# Notebook: a nanobody against a PPC domain-containing protein

The target was a PPC domain-containing protein from Gammaproteobacteria, and the binder was a nanobody of 120 residues. Every structure and every binding outcome below came out of a structure prediction model; nothing was measured at the bench.

Target: MNSKEMGSGPVLVVGYQAGSDCGGLSESNLSADKGNWLHYSVEVPAGMSSLQVNIAGGSGDADLYVREGSQPTLSSYDCRPWVDGNEESCSIDNPAATSWHISIYGYSDFSGVSLNAQWQP

Starting binder: QVQLQESGGGLVQPGGSLRLSCTASESISSFNAMGWYRQISGKERELVARITRRYGEIDYSDSVKGRFTITRDNTKNTVYLQMNSLKRGDTAVYYCNAESYSSSVFSSIWGQGTQVTVSS

The predicted pose of the binder on its target:
């Protein structure tokens, strides 16, 4: 559950429920100012065939970053689509059974962005 | 499979210059980004310079700004790194990197690396 605030407080890991089949994370109405980050993570179970992460909607220009095991930075990531606008997705085949960090960076101010991250067997 | 071939590394004195080249086995005009990373012995690999497809932006690390210049020649499928005013701290293995993104598939491709040694 995100609001318009971010950055200066403690890192909020939005909760998820691990499933035996598939599972993930879903957030809506996300916003941040230019230069600021929203940070999330999921714990991917062993034996999953894919992890799909996408952002969509809203206004502004939000950039998606995905990284295995550690929080992404502007220069350290496993996937960074970096297309114009807010329609970005990352597909990870046979993801490692560990934490996967998903971050959204404000290339410009953005609002109303949705995030979906889903793993499946 | 796209392959990247680096060349131009070597031994040079402080204050000297080198030009690195990275040639791709396919057209480079479709890559989302191409650039150079380096690994200084005992440290993690770090960005040096990168040309991105979005807006043609060029990213330089702070440690090389004003000394290094990245350029691209699409007709030769080659990206160059002109390294001027080299310092002993620039000694590293330099890796060419290309990123592509299509149909939600992100790929990151690395060259084998080329050694640059700055020593008197």
């Amino acid at each position: 559950m995100n609001s318009k605030e971010m950055g200066s407080g403690p890192v909020l890991v939005v909760g998820y429920q691990a499933g035996s089949d598939c599972g993930g994370l879903s957030e809506s109405n996300l916003s941040a100012d230019k230069g600021n980050w929203l940070h999330y993570s999921v714990e991917v179970p062993a034996g999953m065939s894919s992890l799909q992460v996408n952002i969509a909607g809203g206004s502004g220009d939000a950039d998606l970053y995905v990284r295995e095991g550690s929080q992404p930075t502007l220069s350290s990531y496993d996937c960074r689509p970096w297309v114009d606008g807010n329609e970005e997705s990352c597909s990870i085949d046979n993801p490692a059974a560990t934490s996967w960090h998903i971050s959204i960076y404000g290339y410009s101010d953005f609002s109303g962005v949705s995030l979906n991250a889903q793993w499946q067997p | 499979q796209v392959q990247l071939q680096e060349s131009g590394g070597g031994l040079v004195q402080p204050g000297g210059s080198l030009r690195l080249s990275c040639t791709a086995s396919e057209s480079i005009s479709s890559f989302n980004a191409m650039g150079w990373y380096r690994q200084i012995s005992g440290k993690e690999r770090e960005l040096v310079a990168r040309i991105t497809r979005r807006y043609g932006e060029i990213d330089y690390s702070d440690s090389v700004k004003g000394r290094f210049t990245i350029t691209r020649d699409n007709t030769k499928n080659t990206v160059y790194l002109q390294m001027n005013s080299l310092k002993r701290g620039d000694t590293a293995v330099y890796y060419c990197n290309a990123e592509s993104y299509s149909s939600s598939v992100f790929s990151s491709i690395w060259g084998q690396g080329t050694q640059v040694t700055v020593s008197s």

The site posed a mixed chemical problem. Target aromatics Y77, W82 and Y107 offered broad, partly greasy surfaces. Acids D61, D63, D78, D84 and D93 gave it a negative character, interrupted by one base, R80. Serines S75, S89 and S91 and exposed backbone asked for hydrogen bonds. A binder had to cover the rings, answer the acids and leave few polar groups unpaired. The starting nanobody used all three CDRs and a little framework. In each round, mutations were made on the parent, meaning the best design so far.

## Round 1: R54G, Y101F

When R54G in CDR2 and Y101F in CDR3 were introduced together, what we saw was looser predicted binding, and the starting design stayed the parent. There, binder R54 formed salt bridges with target D61 and D63, lay against W82 and Y107, and hydrogen-bonded to the backbone of V83. Binder Y101 packed against P81, V83 and S89 and hydrogen-bonded to S89. The model could not place the variant reliably, so its new contacts are unknown. Glycine has no side chain to replace arginine's charge, which probably hurt, but the pair cannot be separated.

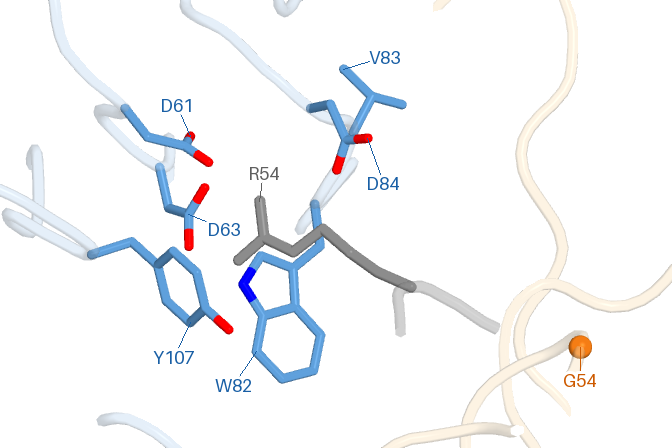
R54G modelled on the earlier design's pose, with the old side chain in gray, the new one in orange and target residues D61, D63, W82, V83, D84 and Y107 in blue. Throughout, dashed lines are the polar contacts of just the one model drawn; the text goes by what most predictions agree on, which may be fewer bonds.

## Round 2: E99Q

With E99Q, in CDR3, the binder appeared to bind the target more tightly in the model, and the variant became the parent. Binder E99 had hydrogen-bonded to target Y77 and packed on its ring. Q99 kept both contacts and added a hydrogen bond to W82. Glutamine is nearly the same size as glutamate but uncharged, so a plausible reading is that this spot, on a target rich in acids, preferred a neutral polar group. Elsewhere, binder Y37 gained a hydrogen bond to the backbone of S75, and binder R50 no longer sat close to the like-charged R80.

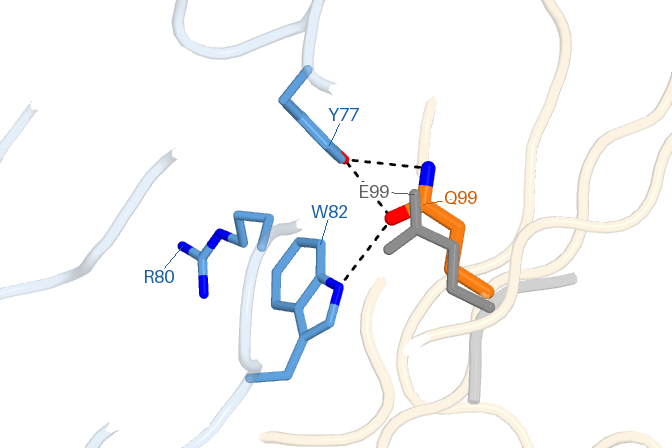
E99Q beside target residues Y77, R80 and W82.

## Round 3: R54Y, Y55R

The variant carrying R54Y and Y55R, neighbors in CDR2, was predicted to bind the target better, and it became the parent. In the previous parent, binder R54 had a salt bridge with D84, a hydrogen bond to the backbone of W82 and packing on V83 and D84, while Y55 made only marginal contact with D84 and Y107. Afterward, Y54 lay against W82 and V83, and R55 formed salt bridges with D61, D63 and D84 and packed on Y107. The pair in effect moved the positive charge one position along, where it met more acids. That may explain the gain, despite R55 sitting near R80 and the loss of Y37's hydrogen bond to S75. The round does not show what either mutation does alone.

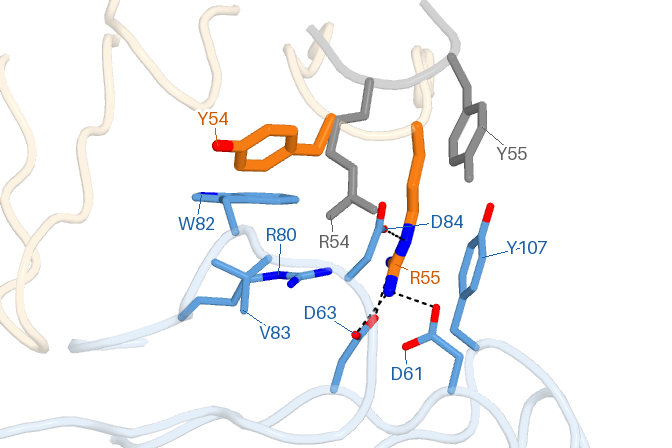
R54Y and Y55R with target residues D61, D63, R80, W82, V83, D84 and Y107.

## Round 4: N32I

Flagging N32I, in CDR1: probably much looser than the parent, by the model's estimate. The parent was kept. Its N32 packed on target W82; for I32 the model gave no dependable placement. Isoleucine is greasy and branched where asparagine is polar, so lost polarity or a poorer fit could be to blame. The contacts cannot decide between them.

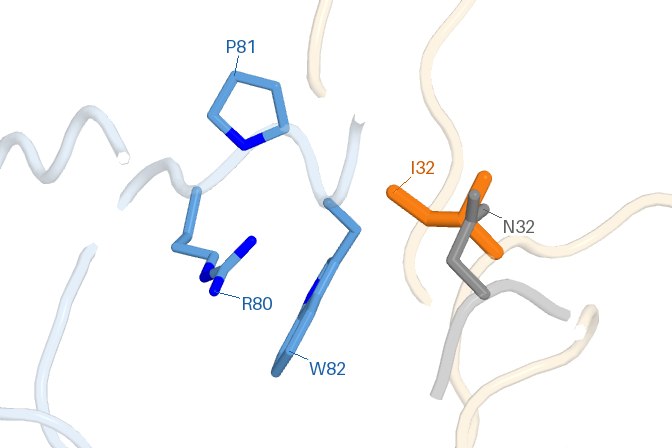
N32I near target residues R80, P81 and W82.

## Round 5: A33V

In the A33V variant, also in CDR1, the bond with the target was predicted to be far weaker than in the parent, which was kept. Binder A33 was a small side chain resting against W82. Valine is also nonpolar but bulkier, so crowding is the likeliest explanation. It remains an inference, because the variant's binding pose was not resolved.

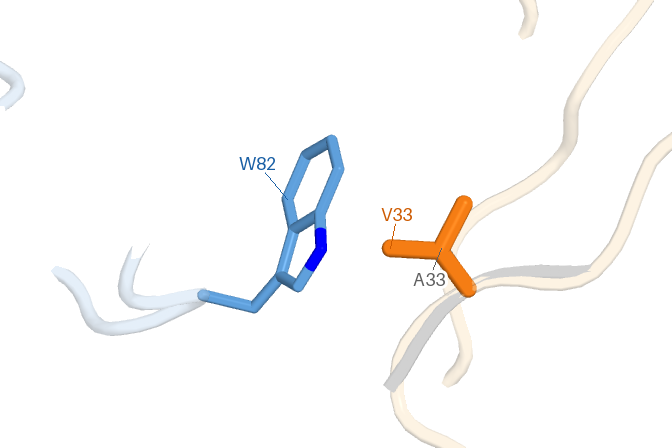
A33V modelled on the earlier design's pose, facing target residue W82.

## Round 6: V105R

When V105R was introduced in CDR3, what we saw was tighter predicted binding, and the variant became the parent. Binder V105 had made no lasting contact with the target. R105 formed a salt bridge with target D93, an acid nothing else in the binder had engaged. Opposite charges meeting at a previously idle position is a reasonable explanation. The hydrogen bond from Y37 to the backbone of S75 also returned.

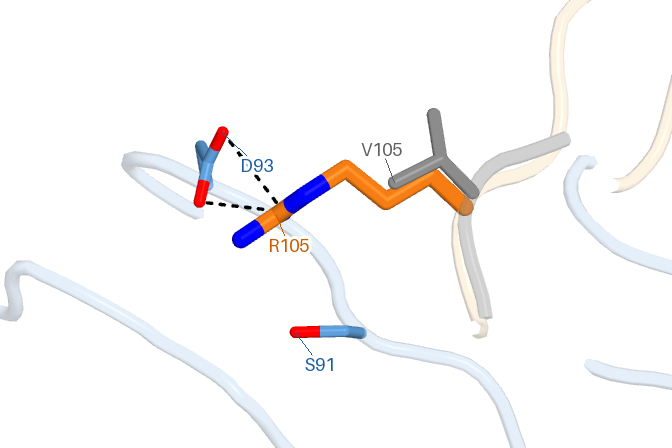
V105R with target residues S91 and D93.

## Round 7: R50L, F106V

With R50L in CDR2 and F106V in CDR3, the binder appeared to bind the target much less tightly in the model, and the parent stayed. Its R50 hydrogen-bonded to Y77 and to the backbone of L74 and packed on W82, while F106 covered Y77, D78, C79 and R80. Leucine cannot form arginine's hydrogen bonds, and valine offers far less surface than phenylalanine. Either loss could matter. The two were never tested apart, and the variant's own contacts could not be read.

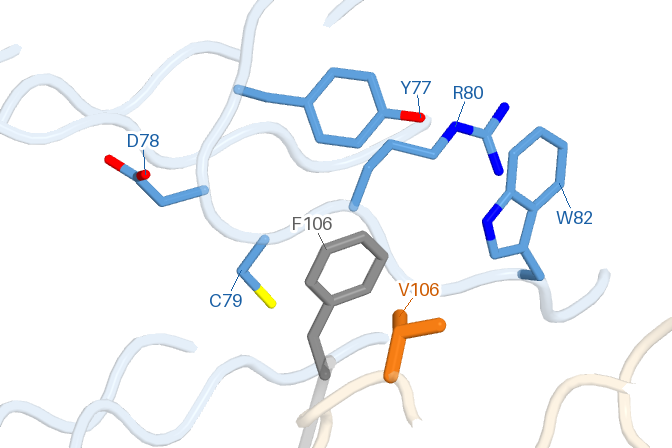
F106V with target residues Y77, D78, C79, R80 and W82.

## Round 8: T52I

The T52I variant, changed in CDR2, was predicted to bind the target better and became the parent. Binder residue 52 packed on target W82 before and after, so the contacts alone do not account for the gain. Isoleucine is larger and greasier than threonine, which may suit the broad tryptophan ring.

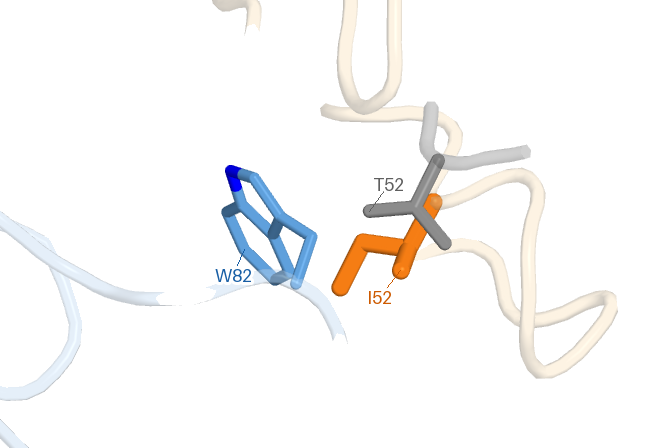
T52I against target residue W82.

## Round 9: Y101F, S104G

Flagging Y101F and S104G, both in CDR3: probably looser than the parent, on the model's reckoning. The parent was kept. F101 still packed on P81 and V83 but lost the tyrosine's hydrogen bond to the backbone of S89. G104 kept its backbone pairing with S91 but lost the serine's hydrogen bond to S89 and its packing there. Fewer polar contacts around S89 fit the result, though the two losses cannot be weighed separately.

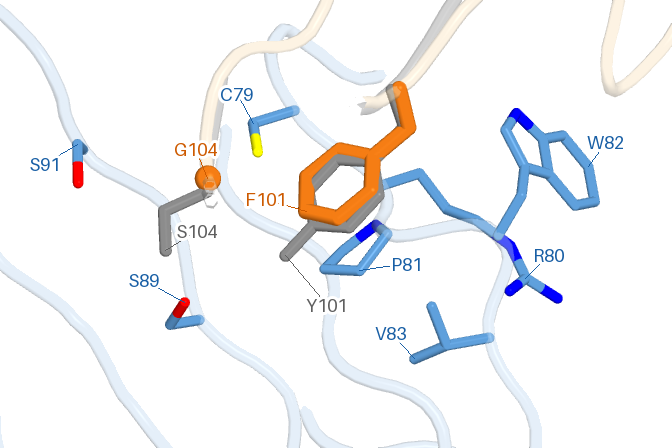
Y101F and S104G with target residues C79, R80, P81, W82, V83, S89 and S91.

## Round 10: Y54G

In the Y54G variant, the bond with the target was predicted to be weaker than in the parent, which was kept. Binder Y54, in CDR2, had hydrogen-bonded to R80 and packed on W82, V83 and D84. G54 touched nothing consistently, and E57 nearby lost its contacts with Y107. Losing the whole side chain probably left this patch uncovered.

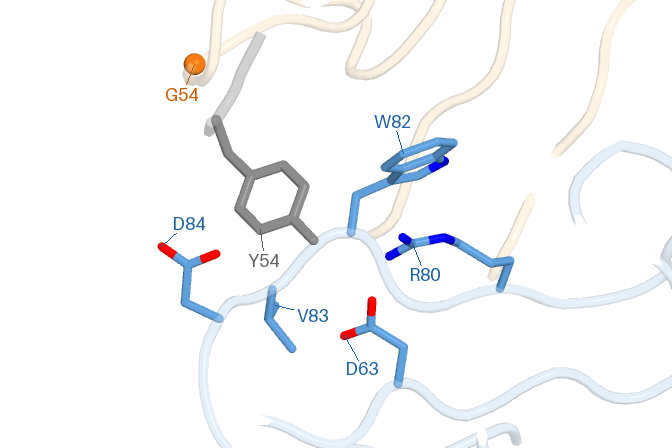
Y54G with target residues D63, R80, W82, V83 and D84.

## Round 11: I52L, Y101F

When I52L in CDR2 and Y101F in CDR3 were introduced together, what we saw was much looser predicted binding, and the parent stayed. L52 still packed on W82, and F101 still packed on P81 and V83, without the hydrogen bond to the backbone of S89. S104 lost its side-chain hydrogen bond to S89 and E57 its packing on Y107, while Y54 gained a hydrogen bond to D84. The missing polar contacts point the right way but seem modest for so large a drop, and leucine's different branching may have contributed.

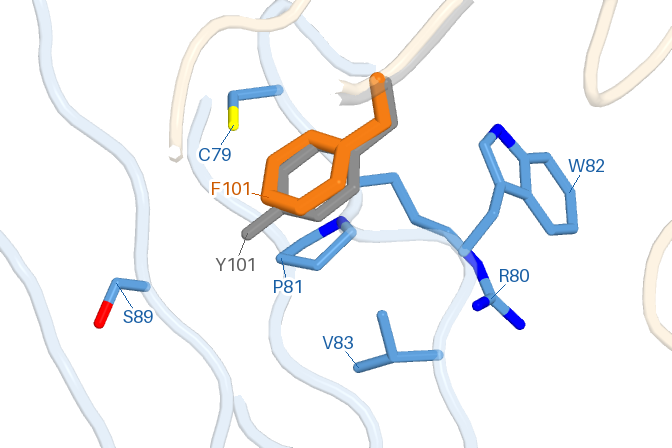
Y101F with target residues C79, R80, P81, W82, V83 and S89.

## Round 12: Y101E

With Y101E, the binder appeared to bind the target far less tightly in the model, and the parent was kept. Its Y101 combined packing on P81 and V83 with a hydrogen bond to the backbone of S89. Glutamate lacks the aromatic ring and brings a negative charge to an acid-rich target, a likely double penalty. No trustworthy pose emerged to confirm it.

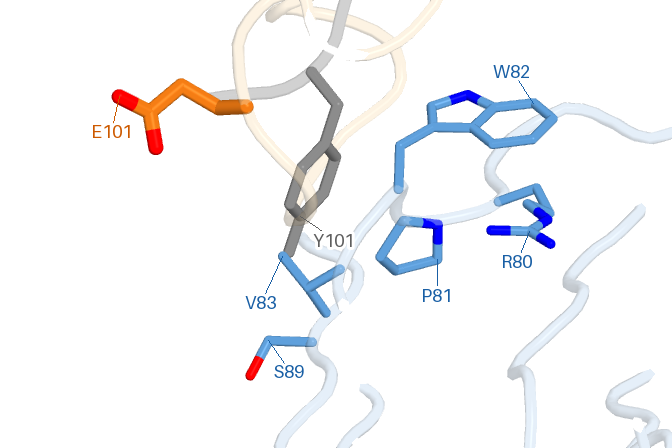
Y101E with target residues R80, P81, W82, V83 and S89.

## Round 13: Q99R

The Q99R variant was predicted to bind the target much worse, so the parent stayed. Binder Q99 had hydrogen-bonded to Y77 and W82 and packed on Y77. Arginine is polar too, but longer and positively charged, and it may not fit where glutamine did. The model's uncertainty about the complex leaves that open.

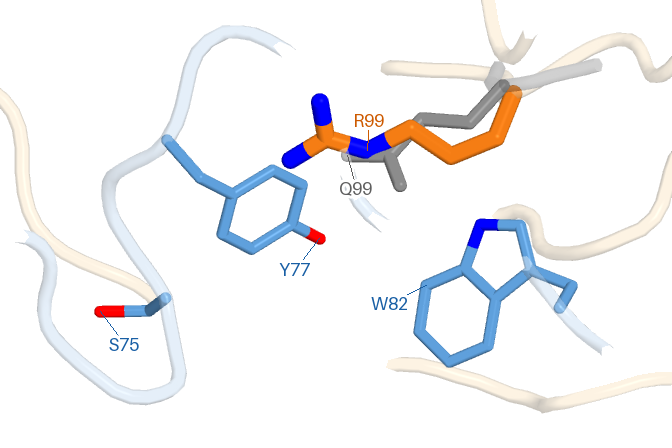
Q99R modelled on the earlier design's pose, with target residues S75, Y77 and W82.

## Round 14: Y101S

Flagging Y101S: probably far looser than the parent, as modelled. The parent was kept. Serine retains a hydroxyl but not the ring that covered P81 and V83, so lost packing is the simplest inference. Where S101 would have sat could not be established.

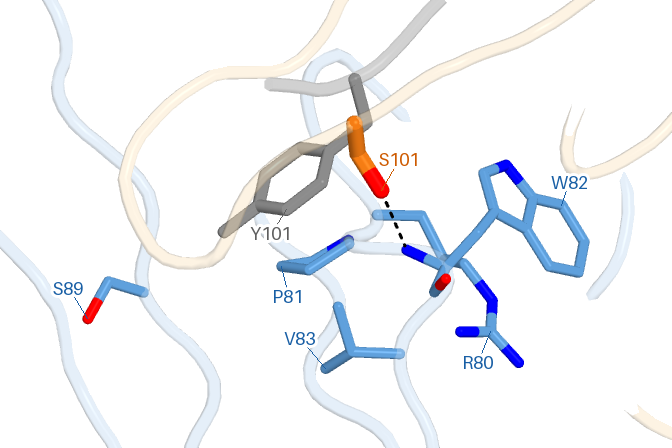
Y101S with target residues R80, P81, W82, V83 and S89.

## Round 15: Y54L

In the Y54L variant, the bond with the target was predicted to be about as strong as in the parent, which was kept. L54 still packed on V83 and D84 but lost the contact with W82 and the hydrogen bond to R80. Leucine's greasy bulk apparently made up for much of what the tyrosine supplied.

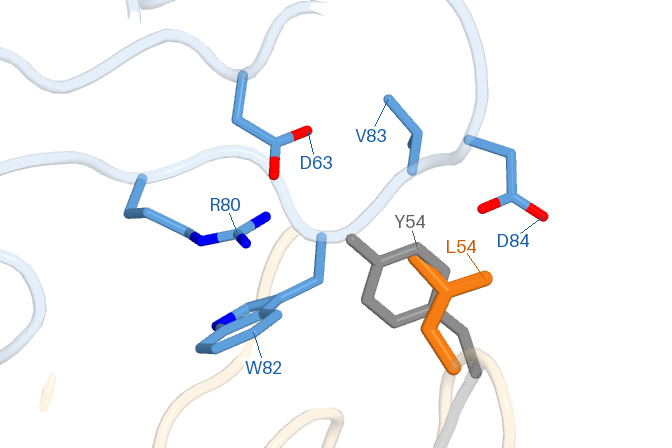
Y54L with target residues D63, R80, W82, V83 and D84.

## Round 16: Q99L

When Q99L was introduced, what we saw was far looser predicted binding, and the parent stayed. Leucine is close to glutamine in size but cannot hydrogen-bond through its side chain, so the contacts with Y77 and W82 were probably missed. The variant itself had no well-defined pose.

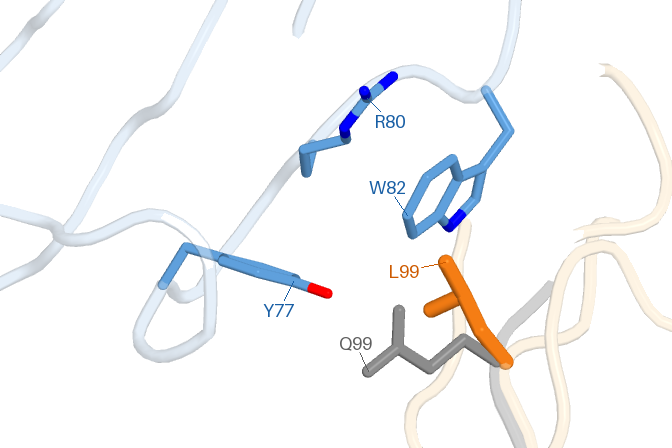
Q99L modelled on the earlier design's pose, with target residues Y77, R80 and W82.

## Round 17: Y54M

With Y54M, the binder appeared to bind the target just as tightly in the model, and the parent was kept. M54 packed on W82, V83 and D84 as the tyrosine had, without the hydrogen bond to R80. That bond therefore seems dispensable.

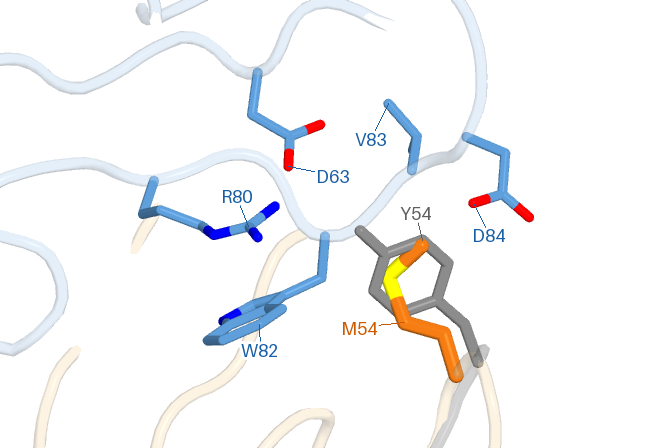
Y54M with target residues D63, R80, W82, V83 and D84.

## The best design

The best design was the parent set in round 8, carrying T52I, R54Y, Y55R, E99Q and V105R. It was predicted to bind far better than the starting nanobody, with a confidently modelled interface.

Final binder: QVQLQESGGGLVQPGGSLRLSCTASESISSFNAMGWYRQISGKERELVARIIRYRGEIDYSDSVKGRFTITRDNTKNTVYLQMNSLKRGDTAVYYCNAQSYSSSRFSSIWGQGTQVTVSS

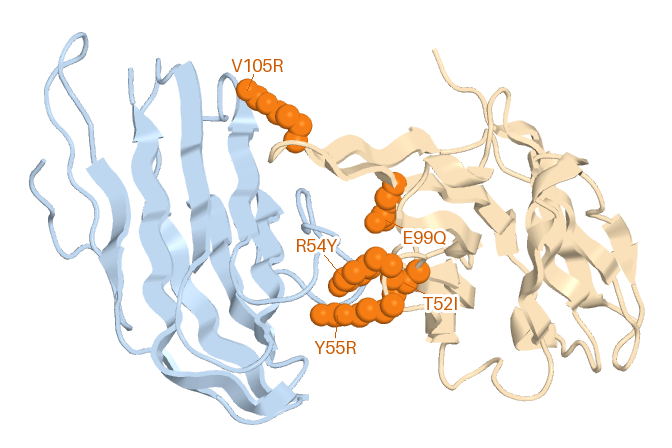
The whole final complex, with the target in pale blue, the binder in pale orange and the side chains that differ from the start as orange spheres.

## What this target wants from a binder

The predictions favor positive charge aimed at the acids: arginine at 55 for D61, D63 and D84, though it was tested only alongside R54Y, and arginine at 105 for D93. Around W82, they favor isoleucine over threonine at 52, alanine over valine at 33, and asparagine over isoleucine at 32. Position 54 needs a side chain with some bulk: tyrosine, leucine and methionine were predicted to be equivalent, and glycine worse.

Position 99 favors glutamine, a neutral polar residue that can reach both Y77 and W82; glutamate was weaker, and arginine and leucine far weaker. Position 101 favors tyrosine. Glutamate and serine there were strongly disfavored, while phenylalanine appeared only in losing pairs, so its own cost is unknown. Keeping R50, F106 and S104 is prudent, but their mutations were also tested only in pairs. The main things to avoid are extra bulk at 33, an empty position 54, and the loss of the ring at 101.